# Substitutions in a nanobody designed against a bacterial cupin domain-containing protein

Target sequence: MPFIAHHDAPAFSLHGASFTGLASPTRGATETAVWLVALAPGTPGTPHQLTREEVFIGLEGQASATVGDETHEITPGSALIVPAHTTFTINNHSDAPFRAVAVLPVGGQAMLAGQAPFTPPWAA

Starting nanobody (VHH) sequence: QLQLVESGGGLVQAGGSMRLSCAASGSINNIWMGWHRQAPGKQRELVAAIINELAVYDDSVKGRFTISRDNTKNTVYLQMNSLKVEDTAVYYCARYNNSTFKPEYWGQGTQVTVSS

Predicted complex (target, then binder):
Amino acid sequence: MPFIAHHDAPAFSLHGASFTGLASPTRGATETAVWLVALAPGTPGTPHQLTREEVFIGLEGQASATVGDETHEITPGSALIVPAHTTFTINNHSDAPFRAVAVLPVGGQAMLAGQAPFTPPWAA
Amino acid sequence: QLQLVESGGGLVQAGGSMRLSCAASGSINNIWMGWHRQAPGKQRELVAAIINELAVYDDSVKGRFTISRDNTKNTVYLQMNSLKVEDTAVYYCARYNNSTFKPEYWGQGTQVTVSS
């Protein structure tokens, strides 16, 4: 199925964050996973890594992203590239929502410190 | 063979609360565990899932349901608050393949009926 209508996309919540699953193996993608991420105002990030490169494109609001030892502000139209196996965190310290598109190769997995990799529901 | 046994379902009035339990016959450490539900005439849908301390929820239950686990008892819980008639369904516990996020093992299901 090459088309995913917004009303058919599953939405998942995680403490101040929400994720809308768009392209993934479950919805017919074979190579590229894509989802929408929203961080409610004041949402802190959780440091983690991905097993594959992840790209974020800002759509609305702003967030502070730390990738390794560098910190950047994501704003509408900007892109953040997170290399594989690199610890990063995205924080919304503002009083407005932050929204972005996230892109990850199919098969990429999340890793928290001291834990085995796993596939999040929005990427599966 | 791994077994999942749900308990805690029943009849509850709208606005009420109920807690479901899922006892697993093996370790649930570092494994996605979750709850799905199936209302009459509908497909089985994800309600909530948990791996270690990371819990995710379908938007329809956000703020009302809480998934948790007790690794010493190999048990997953679903606390359901502010129940609505629309929450009426058979609730199933599932253990997932971590790499694909696909359910591999299912419990027998427990009926939750919310009356108005």

The site comprises a target strand, A11 to L14, and a mostly looped segment around F118 and P121. Binder W32, I51 and L54 surround target F118, while binder Y57 and N98 form backbone hydrogen bonds with target S13 and T119, respectively. Numbering is sequential along each chain.

All structures and binding effects described here are computed, not measured. Each mutant carries binder substitutions and is compared with the parent sequence, the best design so far, which stays in place unless stated otherwise.

## I51F/V56L

In CDR2, I51 contacts target F118 and V56 contacts target W122. Following I51F/V56L, predicted binding is essentially unaltered. F51 adds target Q115, and L56 shifts to target L14 and P121. Lost hydrogen bonds to target T119 and A11 may offset the extra packing.

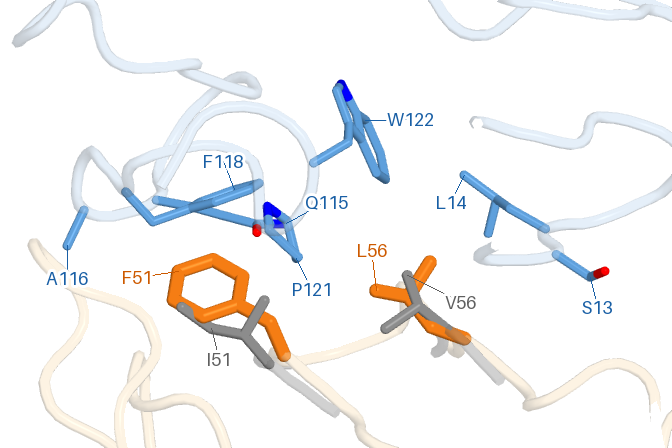
I51F/V56L near target L14, F118 and P121, with old side chains gray, new ones orange and target residues blue. The close-ups each come from a single predicted structure, whose polar contacts are dashed; the discussion ignores those that don't recur across predictions.

## V56I/Y57F/N98D

V56 rests against target W122, while Y57 and CDR3 residue N98 bond to target S13 and T119. Under these substitutions, predicted binding is far worse. No reliable pose emerges, so contacts cannot identify the cause.

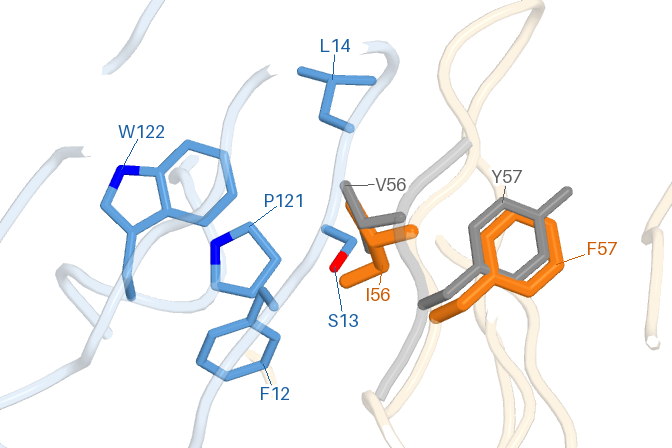
V56I/Y57F near target F12, S13 and W122.

## L54N/Y57F/F101M

L54 in CDR2 contacts target L14 and F118, Y57 pairs with target S13, and F101 in CDR3 covers target P121 and A124. Grafting these substitutions onto the parent sequence greatly loosens its predicted grip. The binder cannot be placed reliably; a polar asparagine between hydrophobic residues may contribute.

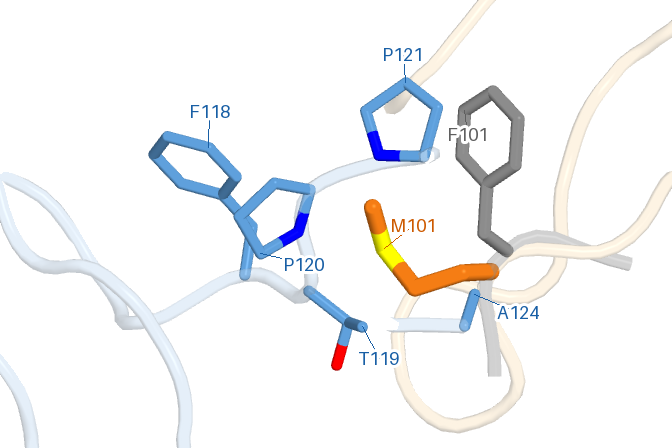
F101M laid onto the parent pose, near target P121 and A124.

## N98D/S99G

N98 and S99 both hydrogen-bond to target T119 through their backbones. The prediction is a much worse binder, with no dependable pose. Added charge or glycine flexibility could unsettle the CDR3 conformation that presents these bonds.

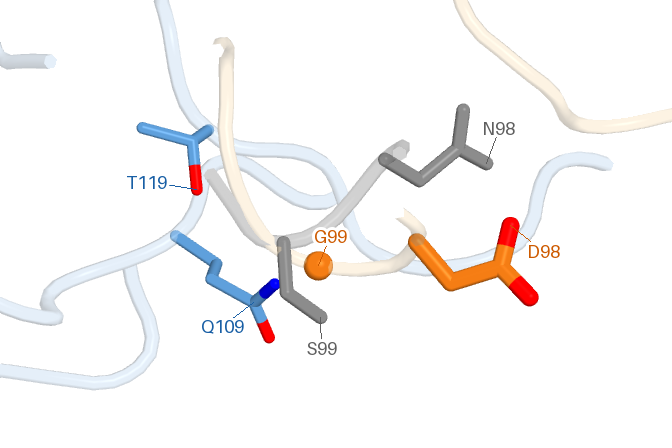
N98D/S99G near target Q109 and T119.

## N29D/I51R/A55S

N29 in CDR1 has no stable contact, I51 meets target F118, and A55 grazes target S13 and L14. Predicted target engagement falls sharply. The pose is unresolved, but a charged arginine plausibly suits the hydrophobic surface of F118 poorly.

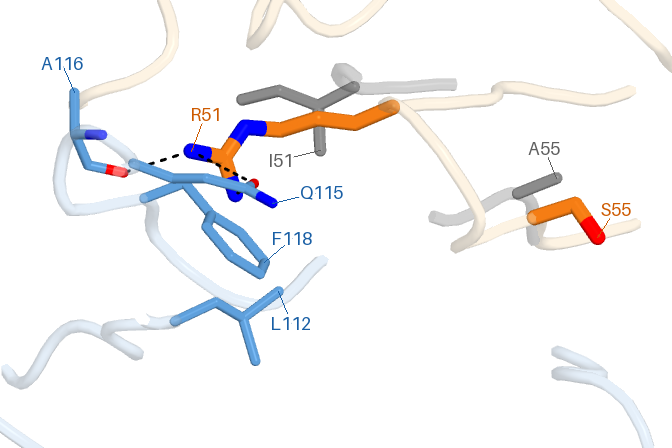
I51R/A55S near target L112, Q115 and F118.

## L54I/F101I

L54 lies against target L14 and F118, and F101 against target P121 and A124. Following L54I/F101I, predicted binding is reduced. The binder adopts another pose, with I54 on target H15 and T46, and I101 on target P47, H48, Q49 and M111. The original fit may depend on shape as well as hydrophobicity.

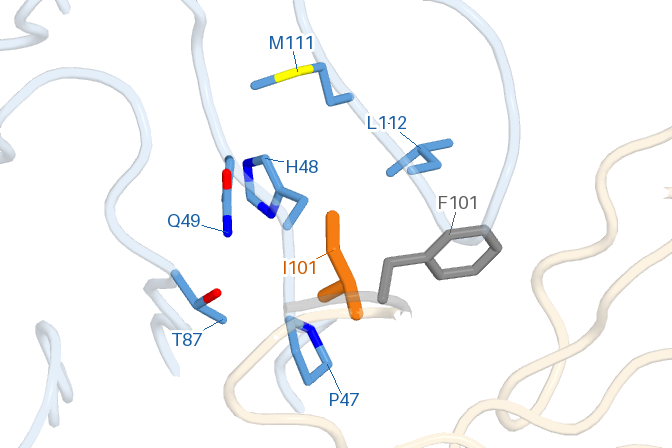
F101I near target P47, H48 and Q49, with the parent laid onto the mutant's pose.

## I51L/V56M/Y57F

I51, V56 and Y57 engage target F118, W122 and S13, respectively. Under these substitutions, modelled binding is worse. Those contacts persist and M56 adds target P121, but binder W32 and N52 lose hydrogen bonds to target T119 and Q115, which may outweigh the gain.

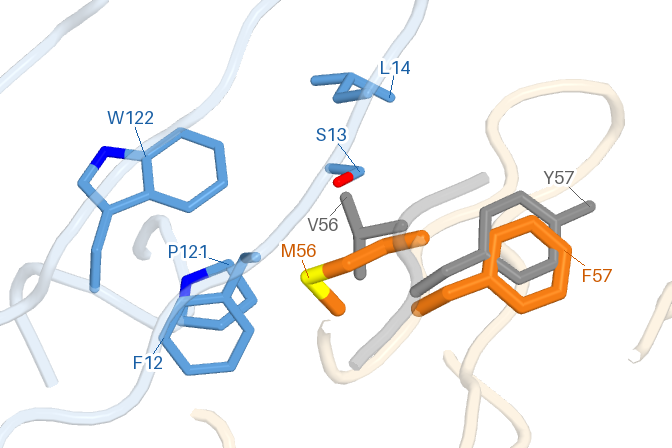
V56M/Y57F near target S13, P121 and W122.

## N29I/I31T

Neither CDR1 residue touches the target consistently. Introducing N29I/I31T leaves the predicted grip about the same. The replacements also stay clear of the target, which probably explains the tolerance.

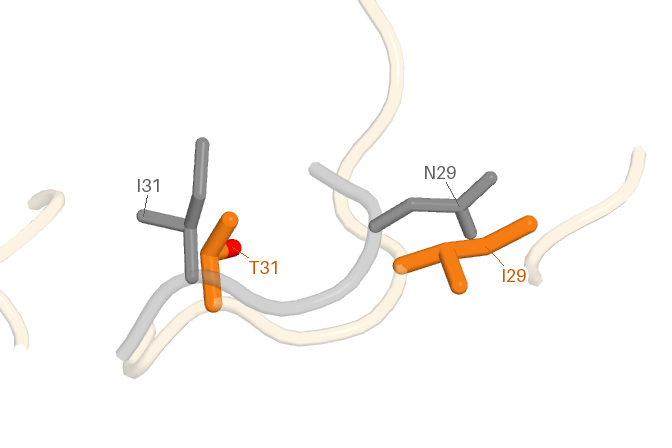
N29I/I31T, with no target residue close enough to draw.

## N30D/I51F/D58M

N30 in CDR1 lacks a stable contact, I51 meets target F118, and D58 in CDR2 only brushes target A11. The prediction is a much better binder, which becomes the parent sequence.

D30 now contacts target A116, F51 retains F118, and binder M58 and V56 both pack against target F12. Replacing a carboxylate with a flexible, nonpolar methionine plausibly helps bury that aromatic ring, although no substitution is isolated here.

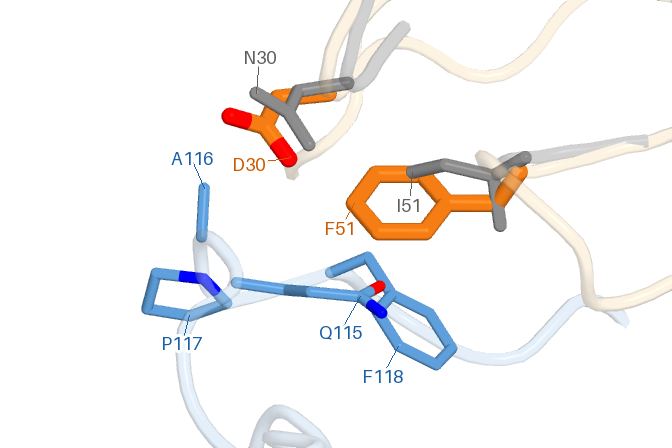
N30D/I51F near target Q115, A116 and F118.

## A55V/Y57H/S99T

A55 skims target S13 and L14, while the Y57 and S99 backbones bond to target S13 and T119. Predicted engagement is reduced. Both bonds survive, and binder F51 and M58 add target Q115 and P10, so the contacts do not explain the decline.

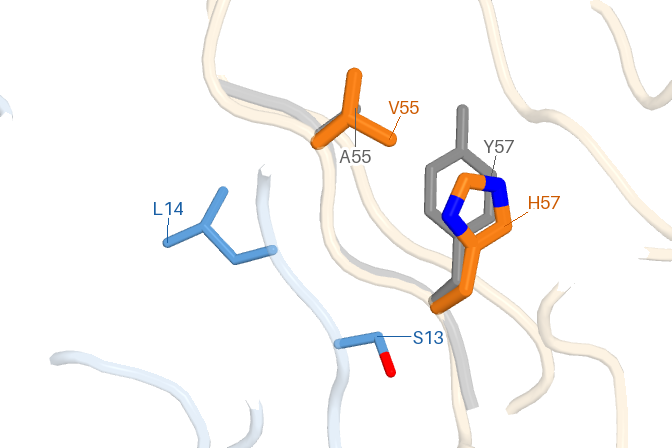
A55V/Y57H near target S13 and L14.

## Y57D/N98M/F101L

Y57 and N98 pair with the target backbone at S13 and T119, and F101 covers target P121 and A124. Following these substitutions, predicted binding is greatly reduced. The pose changes: D57 disengages, M98 meets target P47, and L101 moves to target H48, Q49, T87 and G114. Altering anchors to both target segments at once probably destabilizes the original arrangement.

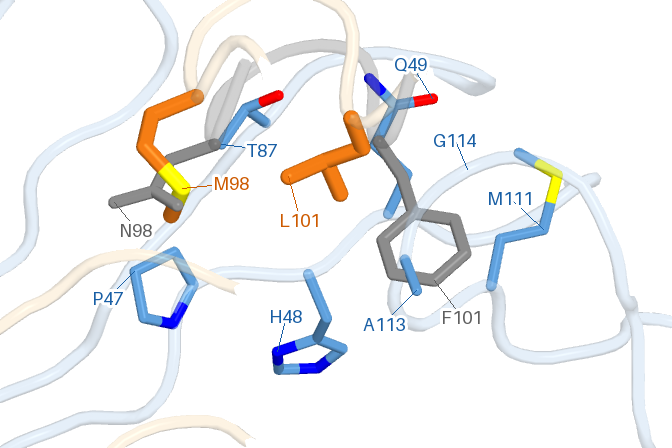
N98M/F101L near target P47, H48 and Q49, with the parent laid onto the mutant's pose.

## D30T/L54M/A55T

D30 contacts target A116, L54 contacts target L14 and F118, and A55 lies at the fringe of the strand. Under these substitutions, predicted binding is far worse. M54 adds target W122, but T30 disengages, binder M58 leaves target F12, and binder W32 loses its bond to target T119. The lost packing on A116 and F12 may account for the drop.

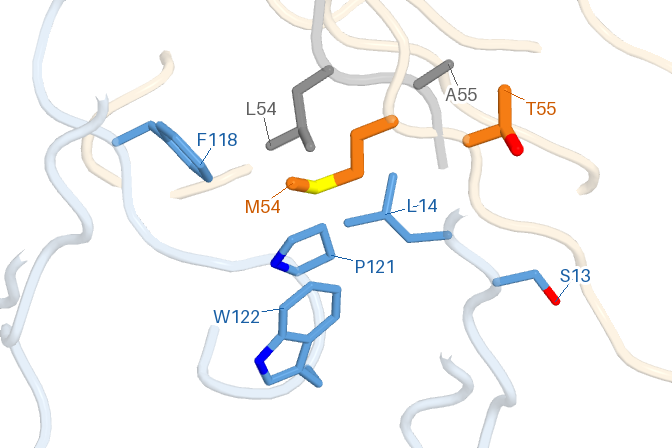
L54M/A55T near target L14, F118 and W122.

## I31Y/A55S/V56L

I31 makes no lasting contact, A55 grazes target S13 and L14, and V56 touches target F12 and W122. Grafting on these substitutions improves the predicted grip, and the mutant becomes the parent sequence.

L56 bridges target F12, L14 and P121, while Y31 and S55 add no contacts. Binder F51 gains target Q115, L54 trades target L14 for L112, and S99 bonds to target Q109, although W32 loses its bond to target T119. The longer leucine may better fill the space between the two target segments. It brings no net gain in I51F/V56L, so any benefit seems to depend on context.

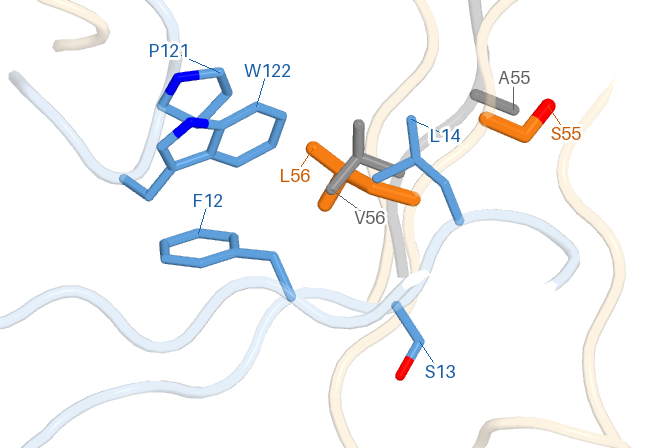
A55S/V56L near target F12, L14 and P121.

## Y96H/T100N

In CDR3, Y96 has no persistent contact and T100 lightly touches target A124. The prediction is a better binder, carried forward as the parent sequence. Neither replacement adds a contact, and binder S99 loses its bond to target Q109, leaving the gain unexplained.

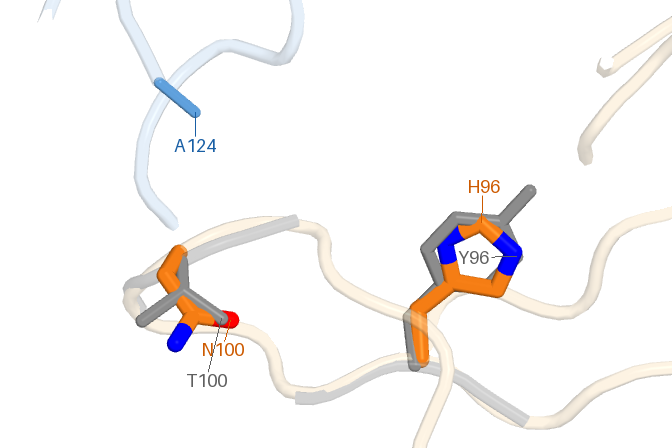
Y96H/T100N with target A124.

## W32S/M58W

W32 in CDR1 spans target F118 and P121, and M58 rests on target F12. Predicted engagement is greatly reduced, and no reliable pose is found. Serine probably leaves a gap where the indole sits, while tryptophan may be too bulky beside F12.

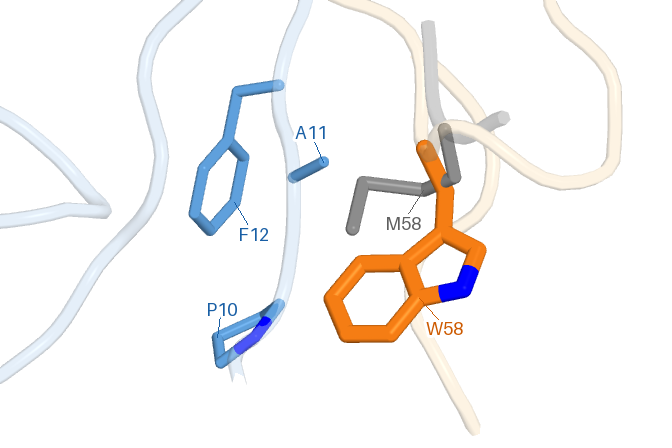
M58W near target P10, A11 and F12.

## F51Y/F101M

F51 contacts target Q115, A116 and F118, and F101 lies on target P121. Following F51Y/F101M, predicted binding is much weaker. Y51 hydrogen-bonds to the backbone of target A116, which binder D30 no longer touches, and M101 contacts target P121 and A124. The cost of burying a hydroxyl or losing aromatic packing on proline could exceed the value of the new bond.

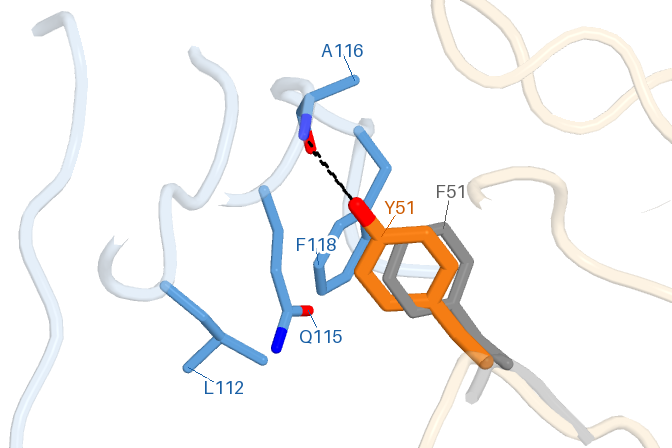
F51Y near target Q115, A116 and F118.

## Y57L/F101I

Y57 pairs with target S13, and F101 covers target P121. Under Y57L/F101I, modelled binding is far worse. L57 keeps the backbone bond, I101 touches target T119, P121 and A124, and binder L56 adds target W122. These contacts do not explain the loss, though the aromatic rings may provide a fit that branched side chains cannot.

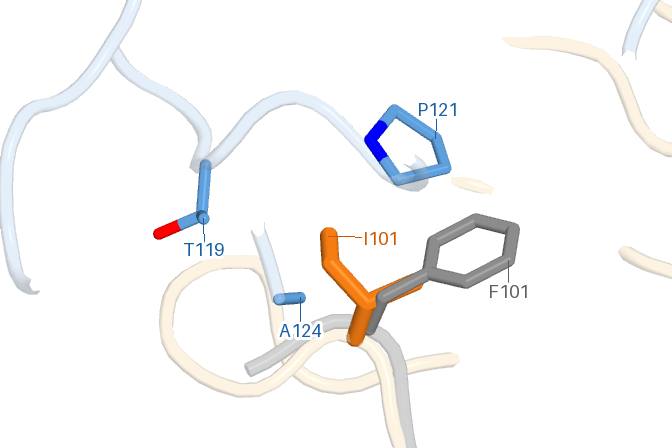
F101I near target T119, P121 and A124.

## W32S/Y57S

W32 packs against target F118 and P121, and Y57 bonds to target S13. Introducing both serines greatly loosens the predicted grip. S57 retains its bond, but S32 disengages, and binder D30 and F51 lose target A116 and Q115, respectively. New hydrogen bonds to target Q115 and A11 and a contact with target P10 apparently cannot replace the aromatic packing.

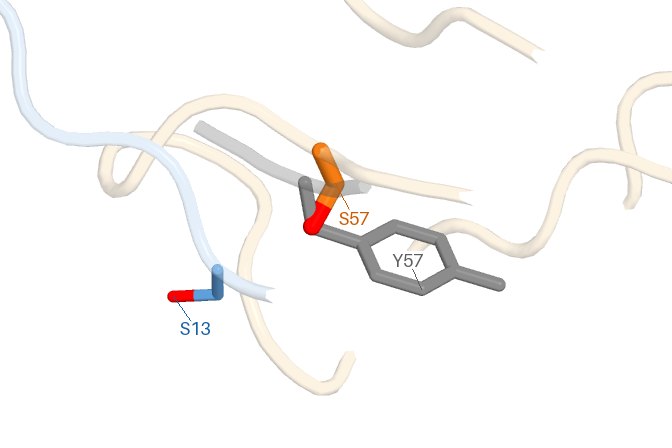
Y57S beside target S13.

## D30N/M58D/N100T

These substitutions restore starting residues where D30 contacts target A116, M58 contacts target F12, and N100 brushes target A124. The prediction is a much worse binder. N30 and T100 keep their predecessors' contacts, whereas D58 leaves F12. This suggests that nonpolar packing at position 58 matters, without isolating it.

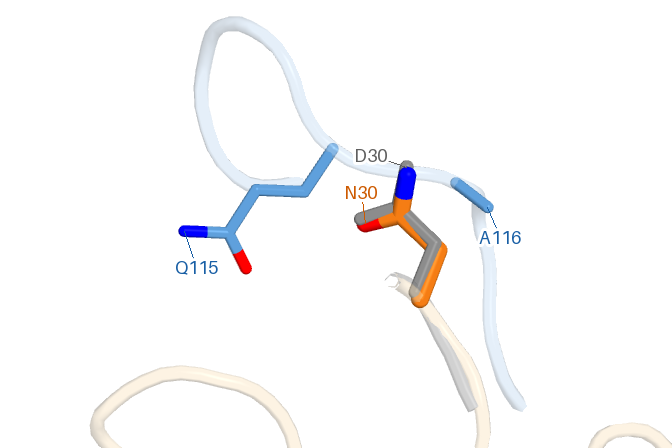
D30N near target Q115 and A116.

## N30D/I31Y/I51F/A55S/V56L/D58M/Y96H/T100N

The best design combines N30D/I51F/D58M, I31Y/A55S/V56L and Y96H/T100N. It is predicted to bind far better than the starting nanobody, with a confidently modelled interface.

Final sequence: QLQLVESGGGLVQAGGSMRLSCAASGSINDYWMGWHRQAPGKQRELVAAIFNELSLYMDSVKGRFTISRDNTKNTVYLQMNSLKVEDTAVYYCARHNNSNFKPEYWGQGTQVTVSS

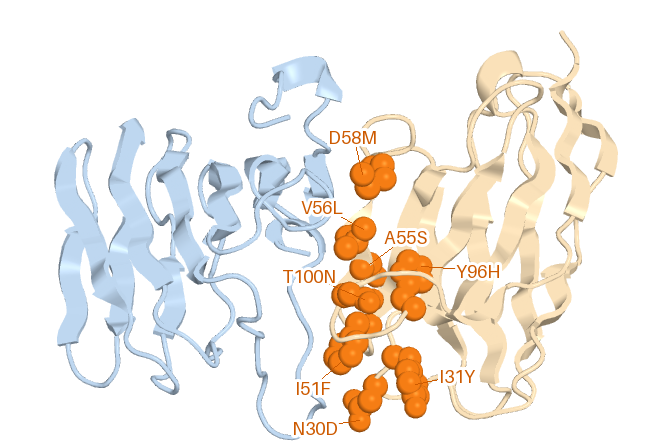
The final complex, with the target pale blue, the binder pale orange and side chains that differ from the start as orange spheres.

The predictions favor hydrophobic coverage of both target segments. Aromatic binder residues W32, F51 and F101, together with L54, enclose target F118 and P121. Nonpolar L56 and M58 cover target F12, with L56 also reaching target L14 and P121. Around this core, binder D30 meets target A116, N52 bonds to target Q115, and the backbones of Y57, N98 and S99 hold target S13 and T119.

The predictions disfavor a small side chain at binder position 32, charge at 51, and aspartate or tryptophan at 58. Every mutant replacing L54, Y57, N98, S99 or F101 fares worse, even when its backbone bonds survive. Because substitutions always come in groups, these preferences are inferences, but they favor keeping those anchors while extending nonpolar contact toward target F12.